# Fitting a helical minibinder to a CHRD domain

An exposed beta sheet poses an awkward chemical problem when its nonpolar side chains sit among carboxylates. Covering the nonpolar surface is favorable, but stripping water from the charges beside it is costly. That was the situation on this target, a CHRD domain-containing protein from Sphingomonadaceae.

Target sequence: MKITPSILLGAIAAAGLSAPALAQESYSADLTGAAEVPGPGDPDGAGIATLDWDSEDEQLCYALSIDDIDPATAAHVHRGAAGEAGPPVITLDTPGADGGSDGCVEISSSLRRELRDNPGGFYVNVHNEPHPAGAVRGQLER

Starting minibinder, 85 residues: MSKEEAIKLAEELHEEFIEEMEEQLDELNEAFLEFLEEISELISAKTRRRAGGYFNVAVNFTKNQVRMISKAQLRQLKEAIKASQ

Modelled complex:
């Protein structure tokens, strides 16, 4: 049976009715160069990220889109509040030439709880050669 | 039908739903990129890249959300079947 666009939209709406349970461990970030410390990062750089906890497979799934930076060399989630730099805690696949990256990673139960309890204490960033400390950065939010 | 047969059928339906959903979302993503190319004379290259990237993130987010809900529903259904008389 093929799923028509109307059926797909209906399935998304039903998922939305379950949104409280669905959204509890979902996070997003808007990435900018100005947010980087030590900075600034790339003043032209921009991006977005989503992170979602999959409780059935026990992994954190993510998607990134980055634009207007020199080629990425790495991407991470770091521990650190806004205006602070901290250690990487999750390695994400490096964005390709199209600026995109997605995947799923396993994380410890303690890190999962920290993310859920204080997402703003973590940030996503993307590094490149001109900006080894990070070209763009954004704090996670629920 | 036996409990084992019902559980297997539920698992197969879940897999078919996920595969079809992800395929349709990928087709929509490709169609959106083609649309952006068709209007490339009306928008800057920067706008085109960002619109395409943002849409791709939305598609992946949607896939993840639907997948998580479908897995939870399957688990609950299987538990109910196992617990039946």
């Amino acid at each position: 049976m093929k799923i028509t666009p109307s059926i797909l939209l209906g399935a998304i709406a039903a998922a939305g009715l379950s949104a409280p349970a669905l959204a509890q461990e979902s996070y997003s970030a808007d990435l900018t160069g100005a947010a980087e410390v030590p900075g600034p990062g790339d003043p032209d750089g921009a991006g977005i990220a989503t992170l979602d906890w999959d409780s059935e497979d026990e992994q954190l799934c993510y998607a990134l889109s980055i634009d207007d930076i020199d080629p990425a060399t790495a991407a991470h989630v770091h521990r650190g509040a806004a205006g602070e730099a901290g250690p990487p805690v999750i390695t994400l696949d490096t964005p390709g030439a199209d600026g995109g990256s997605d995947g799923c990673v396993e994380i410890s139960s303690s890190l999962r709880r920290e993310l859920r309890d204080n997402p703003g204490g973590f940030y996503v960033n993307v590094h490149n050669e001109p900006h080894p400390a990070g070209a763009v950065r954004g704090q996670l939010e629920r | 039908m036996s409990k084992e047969e019902a559980i297997k059928l539920a698992e197969e339906l879940h897999e078919e739903f996920i595969e079809e959903m992800e395929e349709q979302l990928d087709e929509l993503n490709e169609a959106f990129l083609e649309f952006l190319e068709e209007i490339s004379e009306l928008i800057s290259a920067k706008t085109r890249r960002r619109a395409g990237g943002y849409f791709n993130v939305a598609v992946n987010f949607t896939k993840n959300q639907v997948r998580m809900i479908s897995k939870a529903q399957l688990r609950q259904l299987k538990e109910a079947i196992k617990a039946s008389q």

The binder's second helix lay across the target's strands and reached the loops on either side, while its first helix touched the target's N-terminal region. Each design was made from the best one so far, called the parent. All structures and binding effects here came from computation rather than experiment.

## 1. Y54H, I69L and R75E

In the binder's second helix, Y54 rested on target I48, I69 touched target L22, and R75 formed a salt bridge with target E56. The variant assessed here carried Y54H, I69L and R75E, and its predicted binding was far weaker than the parent's.

No reliable pose emerged. A glutamate facing target E56 may have been repelled, but the three mutations were not separated.

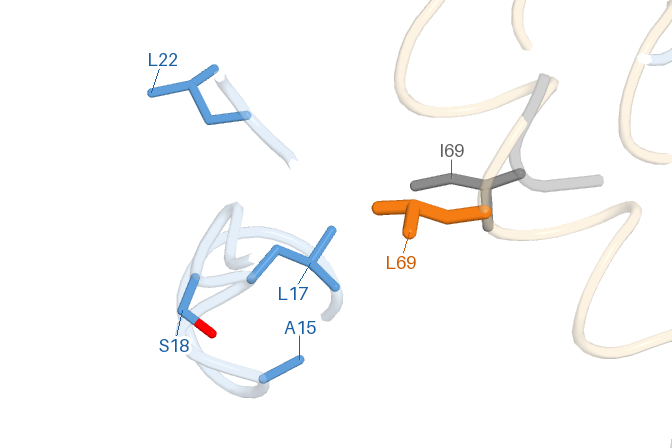
I69L near target A15, L17, S18 and L22, with the old side chain gray, the new one orange and target residues blue. The close-ups each come from a single predicted structure, whose polar contacts are dashed; some don't hold up in repeat predictions, and the text doesn't count them.

## 2. N60Y

Binder N60, midway along the second helix, only grazed target A63 and D102. Basically, N60Y left predicted binding about where it was, and the parent stayed.

The tyrosine lay against target Y62, A63 and D102 and hydrogen-bonded to the backbone of Y62 and G103. Meanwhile, binder K71 and R75 lost their packing against target D57 and E56, which may have offset the gain.

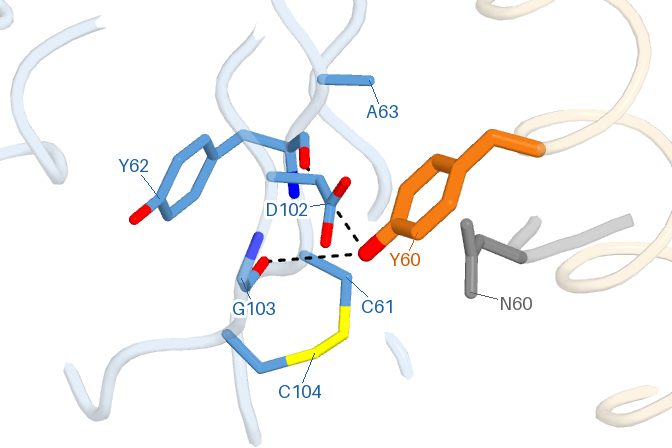
N60Y with target Y62, A63, D102 and G103.

## 3. R50K and V57F

Binder R50 paired with target D67 and D68 and hydrogen-bonded to the backbone of D44. Binder V57 sat among target I48, A63, L64 and S65 on the sheet. Under R50K and V57F, modelled binding was far worse.

The variant could not be placed with confidence. Phenylalanine may have been too bulky for the valine's seat, or lysine may have failed to reproduce arginine's spread of hydrogen bonds.

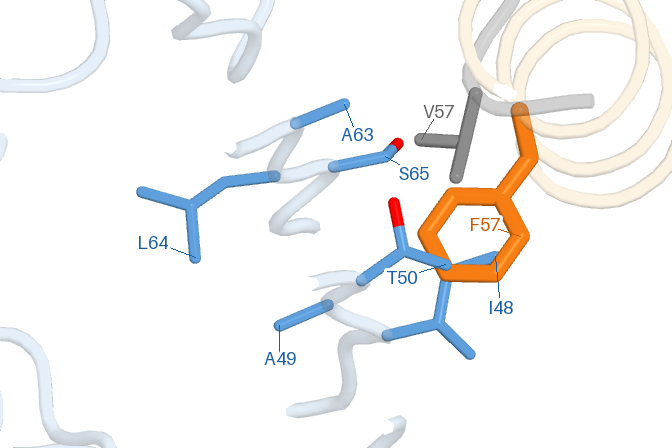
V57F, with the variant laid onto the parent's pose, among target I48, T50, A63, L64 and S65.

## 4. F17K

F17, in the binder's first helix, made only glancing contact with target A11. With F17K, predicted affinity stayed roughly level, and the mutation was not kept.

The lysine found no lasting partner. The pose shifted, bringing binder V57 onto target T50 and binder N60 onto target A63, while binder K71 and R75 lost some packing. The ring had probably contributed little.

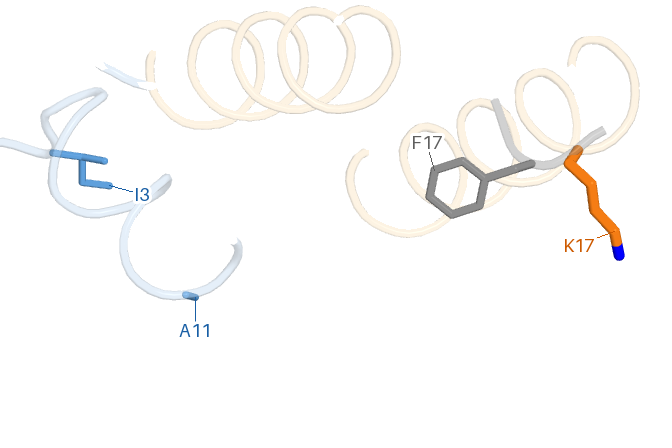
F17K with target I3 and A11.

## 5. Y54I and K71R

Binder Y54 covered target I48, while binder K71 formed salt bridges with target D54 and D57 and lay against E56. Binding of the Y54I, K71R variant was computed to be weaker than the parent's.

There was no trustworthy pose to explain it. The mutations preserved hydrophobic character and positive charge respectively, so shape may have mattered at either position.

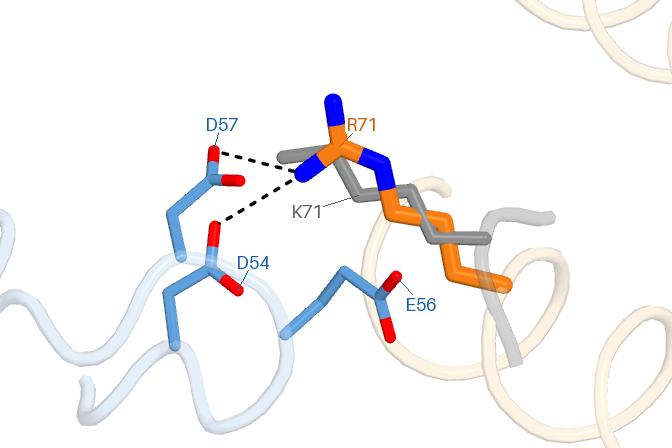
K71R beside target D54, E56 and D57.

## 6. Y54F and M68K

Y54F removed the hydroxyl from the binder ring over target I48, and M68K replaced a methionine that lay against target D54. Together, they pushed predicted binding downward.

The complex was too uncertain to read contacts from. Both mutations looked reasonable chemically, one keeping the ring and the other offering a cation to an aspartate, and neither could be singled out.

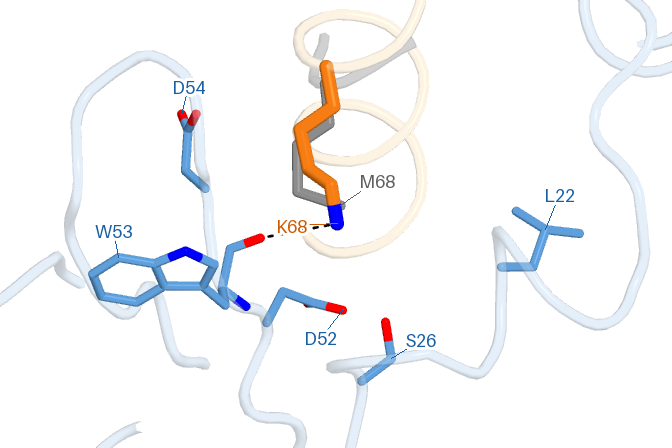
M68K near target L22, D52, W53 and D54.

## 7. R49E, M68D and K71S

Binder R49 paired with target D67 and D68. Farther along the helix, binder M68 touched target D54, and binder K71 bridged target D54 and D57. Under R49E, M68D and K71S, expected binding was much worse.

No dependable pose was found. Electrostatics was the likely cause, since the mutations removed cations and added carboxylates opposite both acidic ends of the site.

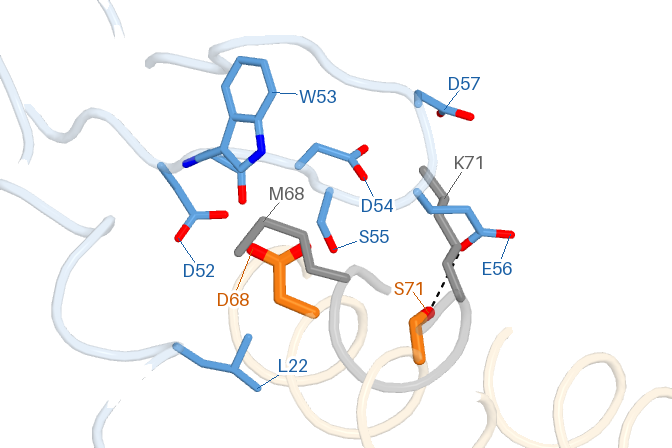
M68D and K71S near target D52, D54, E56 and D57.

## 8. Q24H, K46E and R75Y

Q24, in the binder's first helix, brushed target K2. Binder K46 and R75 made salt bridges with target D68 and E56 respectively. With Q24H, K46E and R75Y, predicted affinity fell sharply.

The binder's placement was again uncertain. Giving up charge pairs at both ends of the second helix plausibly hurt, though each mutation's share was unknown.

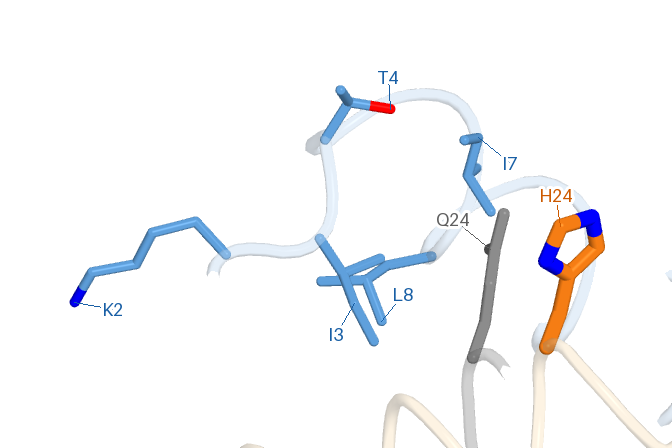
Q24H near target K2, I3, T4, I7 and L8.

## 9. K71R

This design changed only binder K71, the partner of target D54 and D57. The K71R variant's modelled binding was weaker than the parent's.

It gave no reliable pose, but it showed that keeping the charge was not enough. Perhaps lysine's compact ammonium group fitted between the aspartates better than a broad guanidinium. K71R could also have accounted for the loss in design 5, leaving the effect of Y54I unresolved.

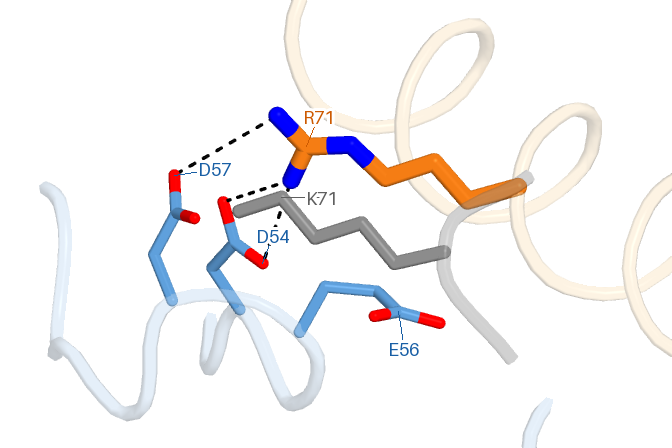
K71R with target D54, E56 and D57.

## 10. N56Q and N60K

In the binder's second helix, N56 had no consistent target contact, and N60 just reached target A63 and D102. Basically, N56Q and N60K pushed predicted binding upward, and this design became the parent.

Binder K60 packed against target A63 and D102 and made a salt bridge with D102, while Q56 remained unengaged. Binder V57 gained contact with target T50 and binder A72 with target E56, although binder R75 lost its packing there. The new charge pair was the likeliest explanation, but N60K was not tested alone.

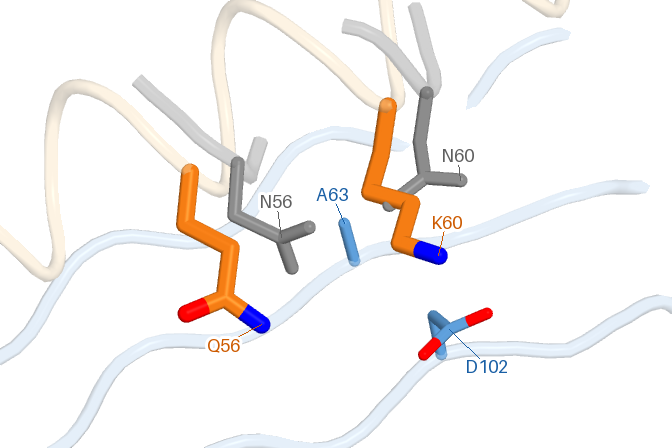
N60K and N56Q with target A63 and D102.

## 11. R49H and F61N

Binder R49 held its salt bridges to target D67 and D68, and binder F61 lay over target D52. Under R49H and F61N, computed binding was far worse than the new parent's.

Binder H49 scarcely reached target D67, while binder N61 touched target T50 and hydrogen-bonded to D52. The pose moved, and binder R50 lost its bond to the target D44 backbone. A mostly neutral histidine and a small amide probably could not replace the lost charge and ring surface.

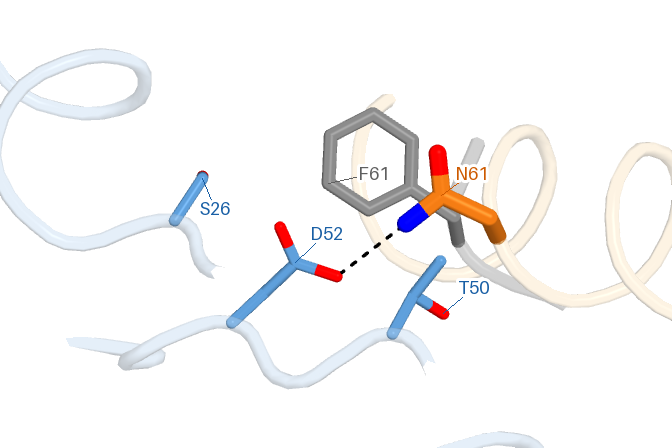
F61N over target S26, T50 and D52.

## 12. G53N and Y54K

Binder G53 lightly touched target S65, and its neighbor Y54 rested on target I48. With G53N and Y54K, predicted affinity fell.

Binder N53 hydrogen-bonded to target D67, and binder K54 still touched target I48. However, binder V57 lost contact with target A63 and L64, suggesting that the pair loosened the central packing.

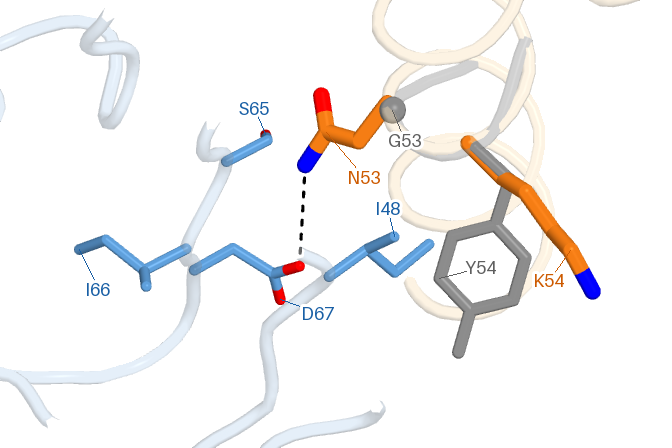
Y54K and G53N near target I48, S65 and D67, with the old binder laid onto the new pose.

## 13. M68R

Binder M68 lay against target D54. The variant assessed was M68R, and its predicted binding was on par with that of the parent, which was retained.

The arginine touched target Q24 and D54 and hydrogen-bonded to the backbone of A21, without forming a salt bridge. As the pose shifted, binder F61 gained target T50 and binder Q65 lost target L22. It looked like an even trade.

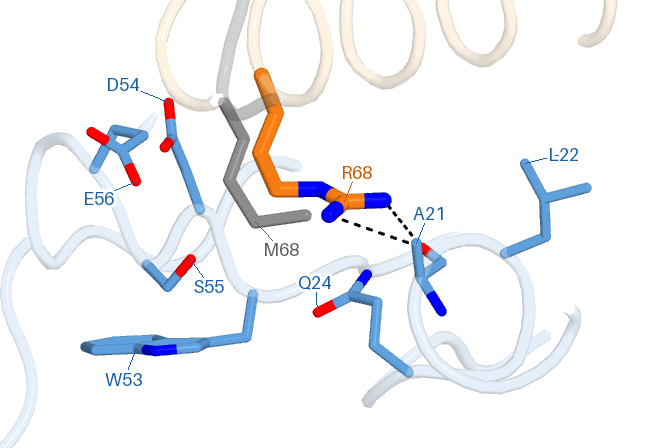
M68R among target A21, L22, Q24 and D54.

## 14. K60R

Binder K60 lay across target A63 and paired with D102. Swapping it for arginine pushed modelled binding downward.

Binder R60 kept the same packing partners and salt bridge, so the contacts did not explain the loss. As at binder position 71, the two cations were not interchangeable.

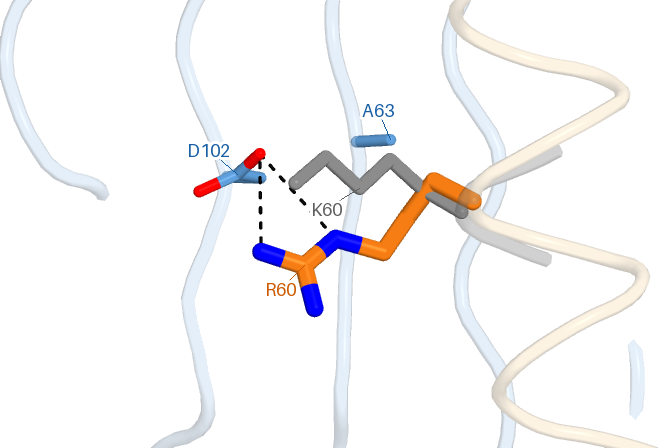
K60R beside target A63 and D102.

## 15. Q65R, A72R and Q73F

In the second helix, binder Q65 touched target L22, binder A72 touched target E56, and binder Q73 had no regular partner. Under Q65R, A72R and Q73F, predicted binding was essentially unaffected, and none was carried forward.

Binder R65 paired with target D52 and hydrogen-bonded to S26 and the L22 backbone. Binder R72 paired with target E56 and hydrogen-bonded to S55, while the new phenylalanine stayed unengaged. Binder K71 lost its bridge to target D54. That loss and the cost of desolvating more charges may have cancelled the gains.

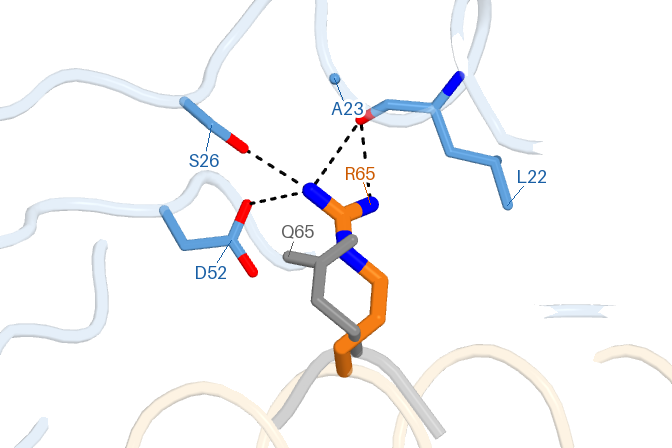
Q65R with target L22, A23, S26 and D52.

## 16. K8E, L42V and M68R

Neither binder K8, in the first helix, nor L42, in the loop, kept contact with the target. Binder M68 rested on target D54. With K8E, L42V and M68R, expected affinity rose, and all three passed into the new parent.

The contacts offered no clear reason. Binder E8 and V42 stayed off the interface, R68 packed against target D54, and binder K71 lost its bridge to that aspartate. Since M68R alone had been neutral, one or both remote mutations probably contributed, perhaps through the binder's fold or in combination with the arginine.

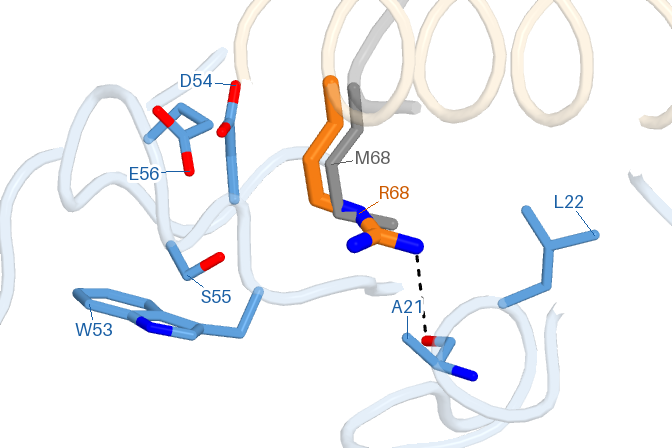
M68R near target A21, L22, D54 and E56.

## 17. K63M

Binder K63 sat in the second helix without a persistent target contact. The K63M variant's binding was predicted to be stronger than the parent's, so it took over as parent.

The methionine had no steady partner either, but binder F61 gained packing against target T50, and binder K71 recovered its bridge to target D54. The effect was presumably indirect, possibly a change in how the helix sat.

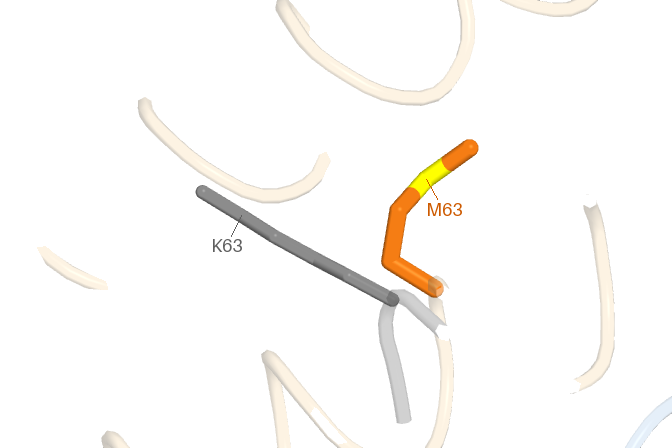
K63M, with no target residue close enough to be drawn.

## 18. Q24M and F61K

In this parent, binder Q24 touched target I3, and binder F61 covered target S26, T50 and D52. Basically, Q24M and F61K pushed predicted binding downward, and they were dropped.

Binder M24 lost hold of the target. Binder K61 kept target T50 and formed a salt bridge with D52, but no longer reached S26. The pose shifted, breaking binder R68's hydrogen bond to target Q24 and binder K71's bridge to target D54. A flat ring may have suited this patch better than a polar side chain, consistent with design 11, although both designs carried a second mutation.

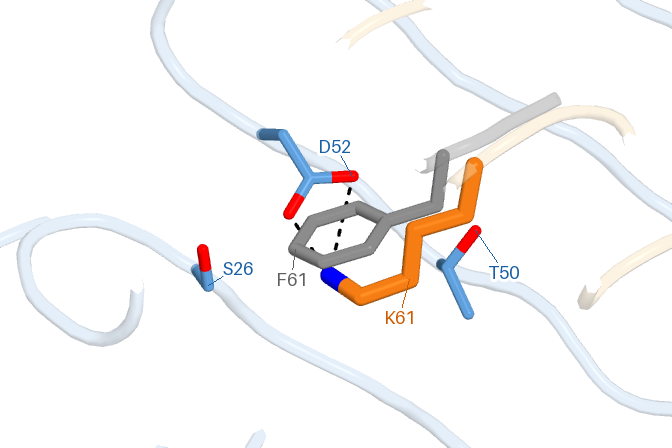
F61K over target S26, T50 and D52.

## The resulting binder and what the predictions favored

Design 17 was the best overall, with predicted binding far better than the start's and a confidently modelled interface. It carried K8E, L42V, N56Q, N60K, K63M and M68R.

Final sequence: MSKEEAIELAEELHEEFIEEMEEQLDELNEAFLEFLEEISEVISAKTRRRAGGYFQVAVKFTMNQVRRISKAQLRQLKEAIKASQ

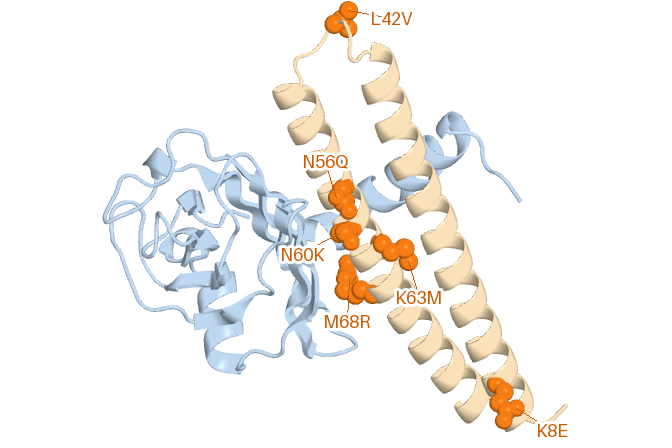
The whole final complex, with the target pale blue, the binder pale orange and side chains that differ from the start as orange spheres.

The predictions favored a helix with a nonpolar center and cations placed opposite the target's carboxylates. At the center, compact binder V57 sat among target I48, T50, A63, L64 and S65. It was flanked by the binder's rings, Y54 on target I48 and F61 on target S26, T50 and D52. Every design that replaced one of these three fared worse, though always alongside other mutations.

Around that center, the favored arrangement put binder arginines 49 and 50 against target D67 and D68, lysine 60 against target D102, lysine 71 against target D54 and D57, and arginine 75 against target E56. Binder Q65 and R68 added hydrogen bonds, and methionine was preferred to lysine at binder position 63, outside the direct interface.

The predictions argued against arginine at binder positions 60 and 71. Less directly, they disfavored carboxylates facing the acidic patches, extra bulk at 57 and polar replacements for the ring at 61. Additional hydrogen bonds or salt bridges were no guarantee of better predicted binding, and they often came at the expense of existing contacts.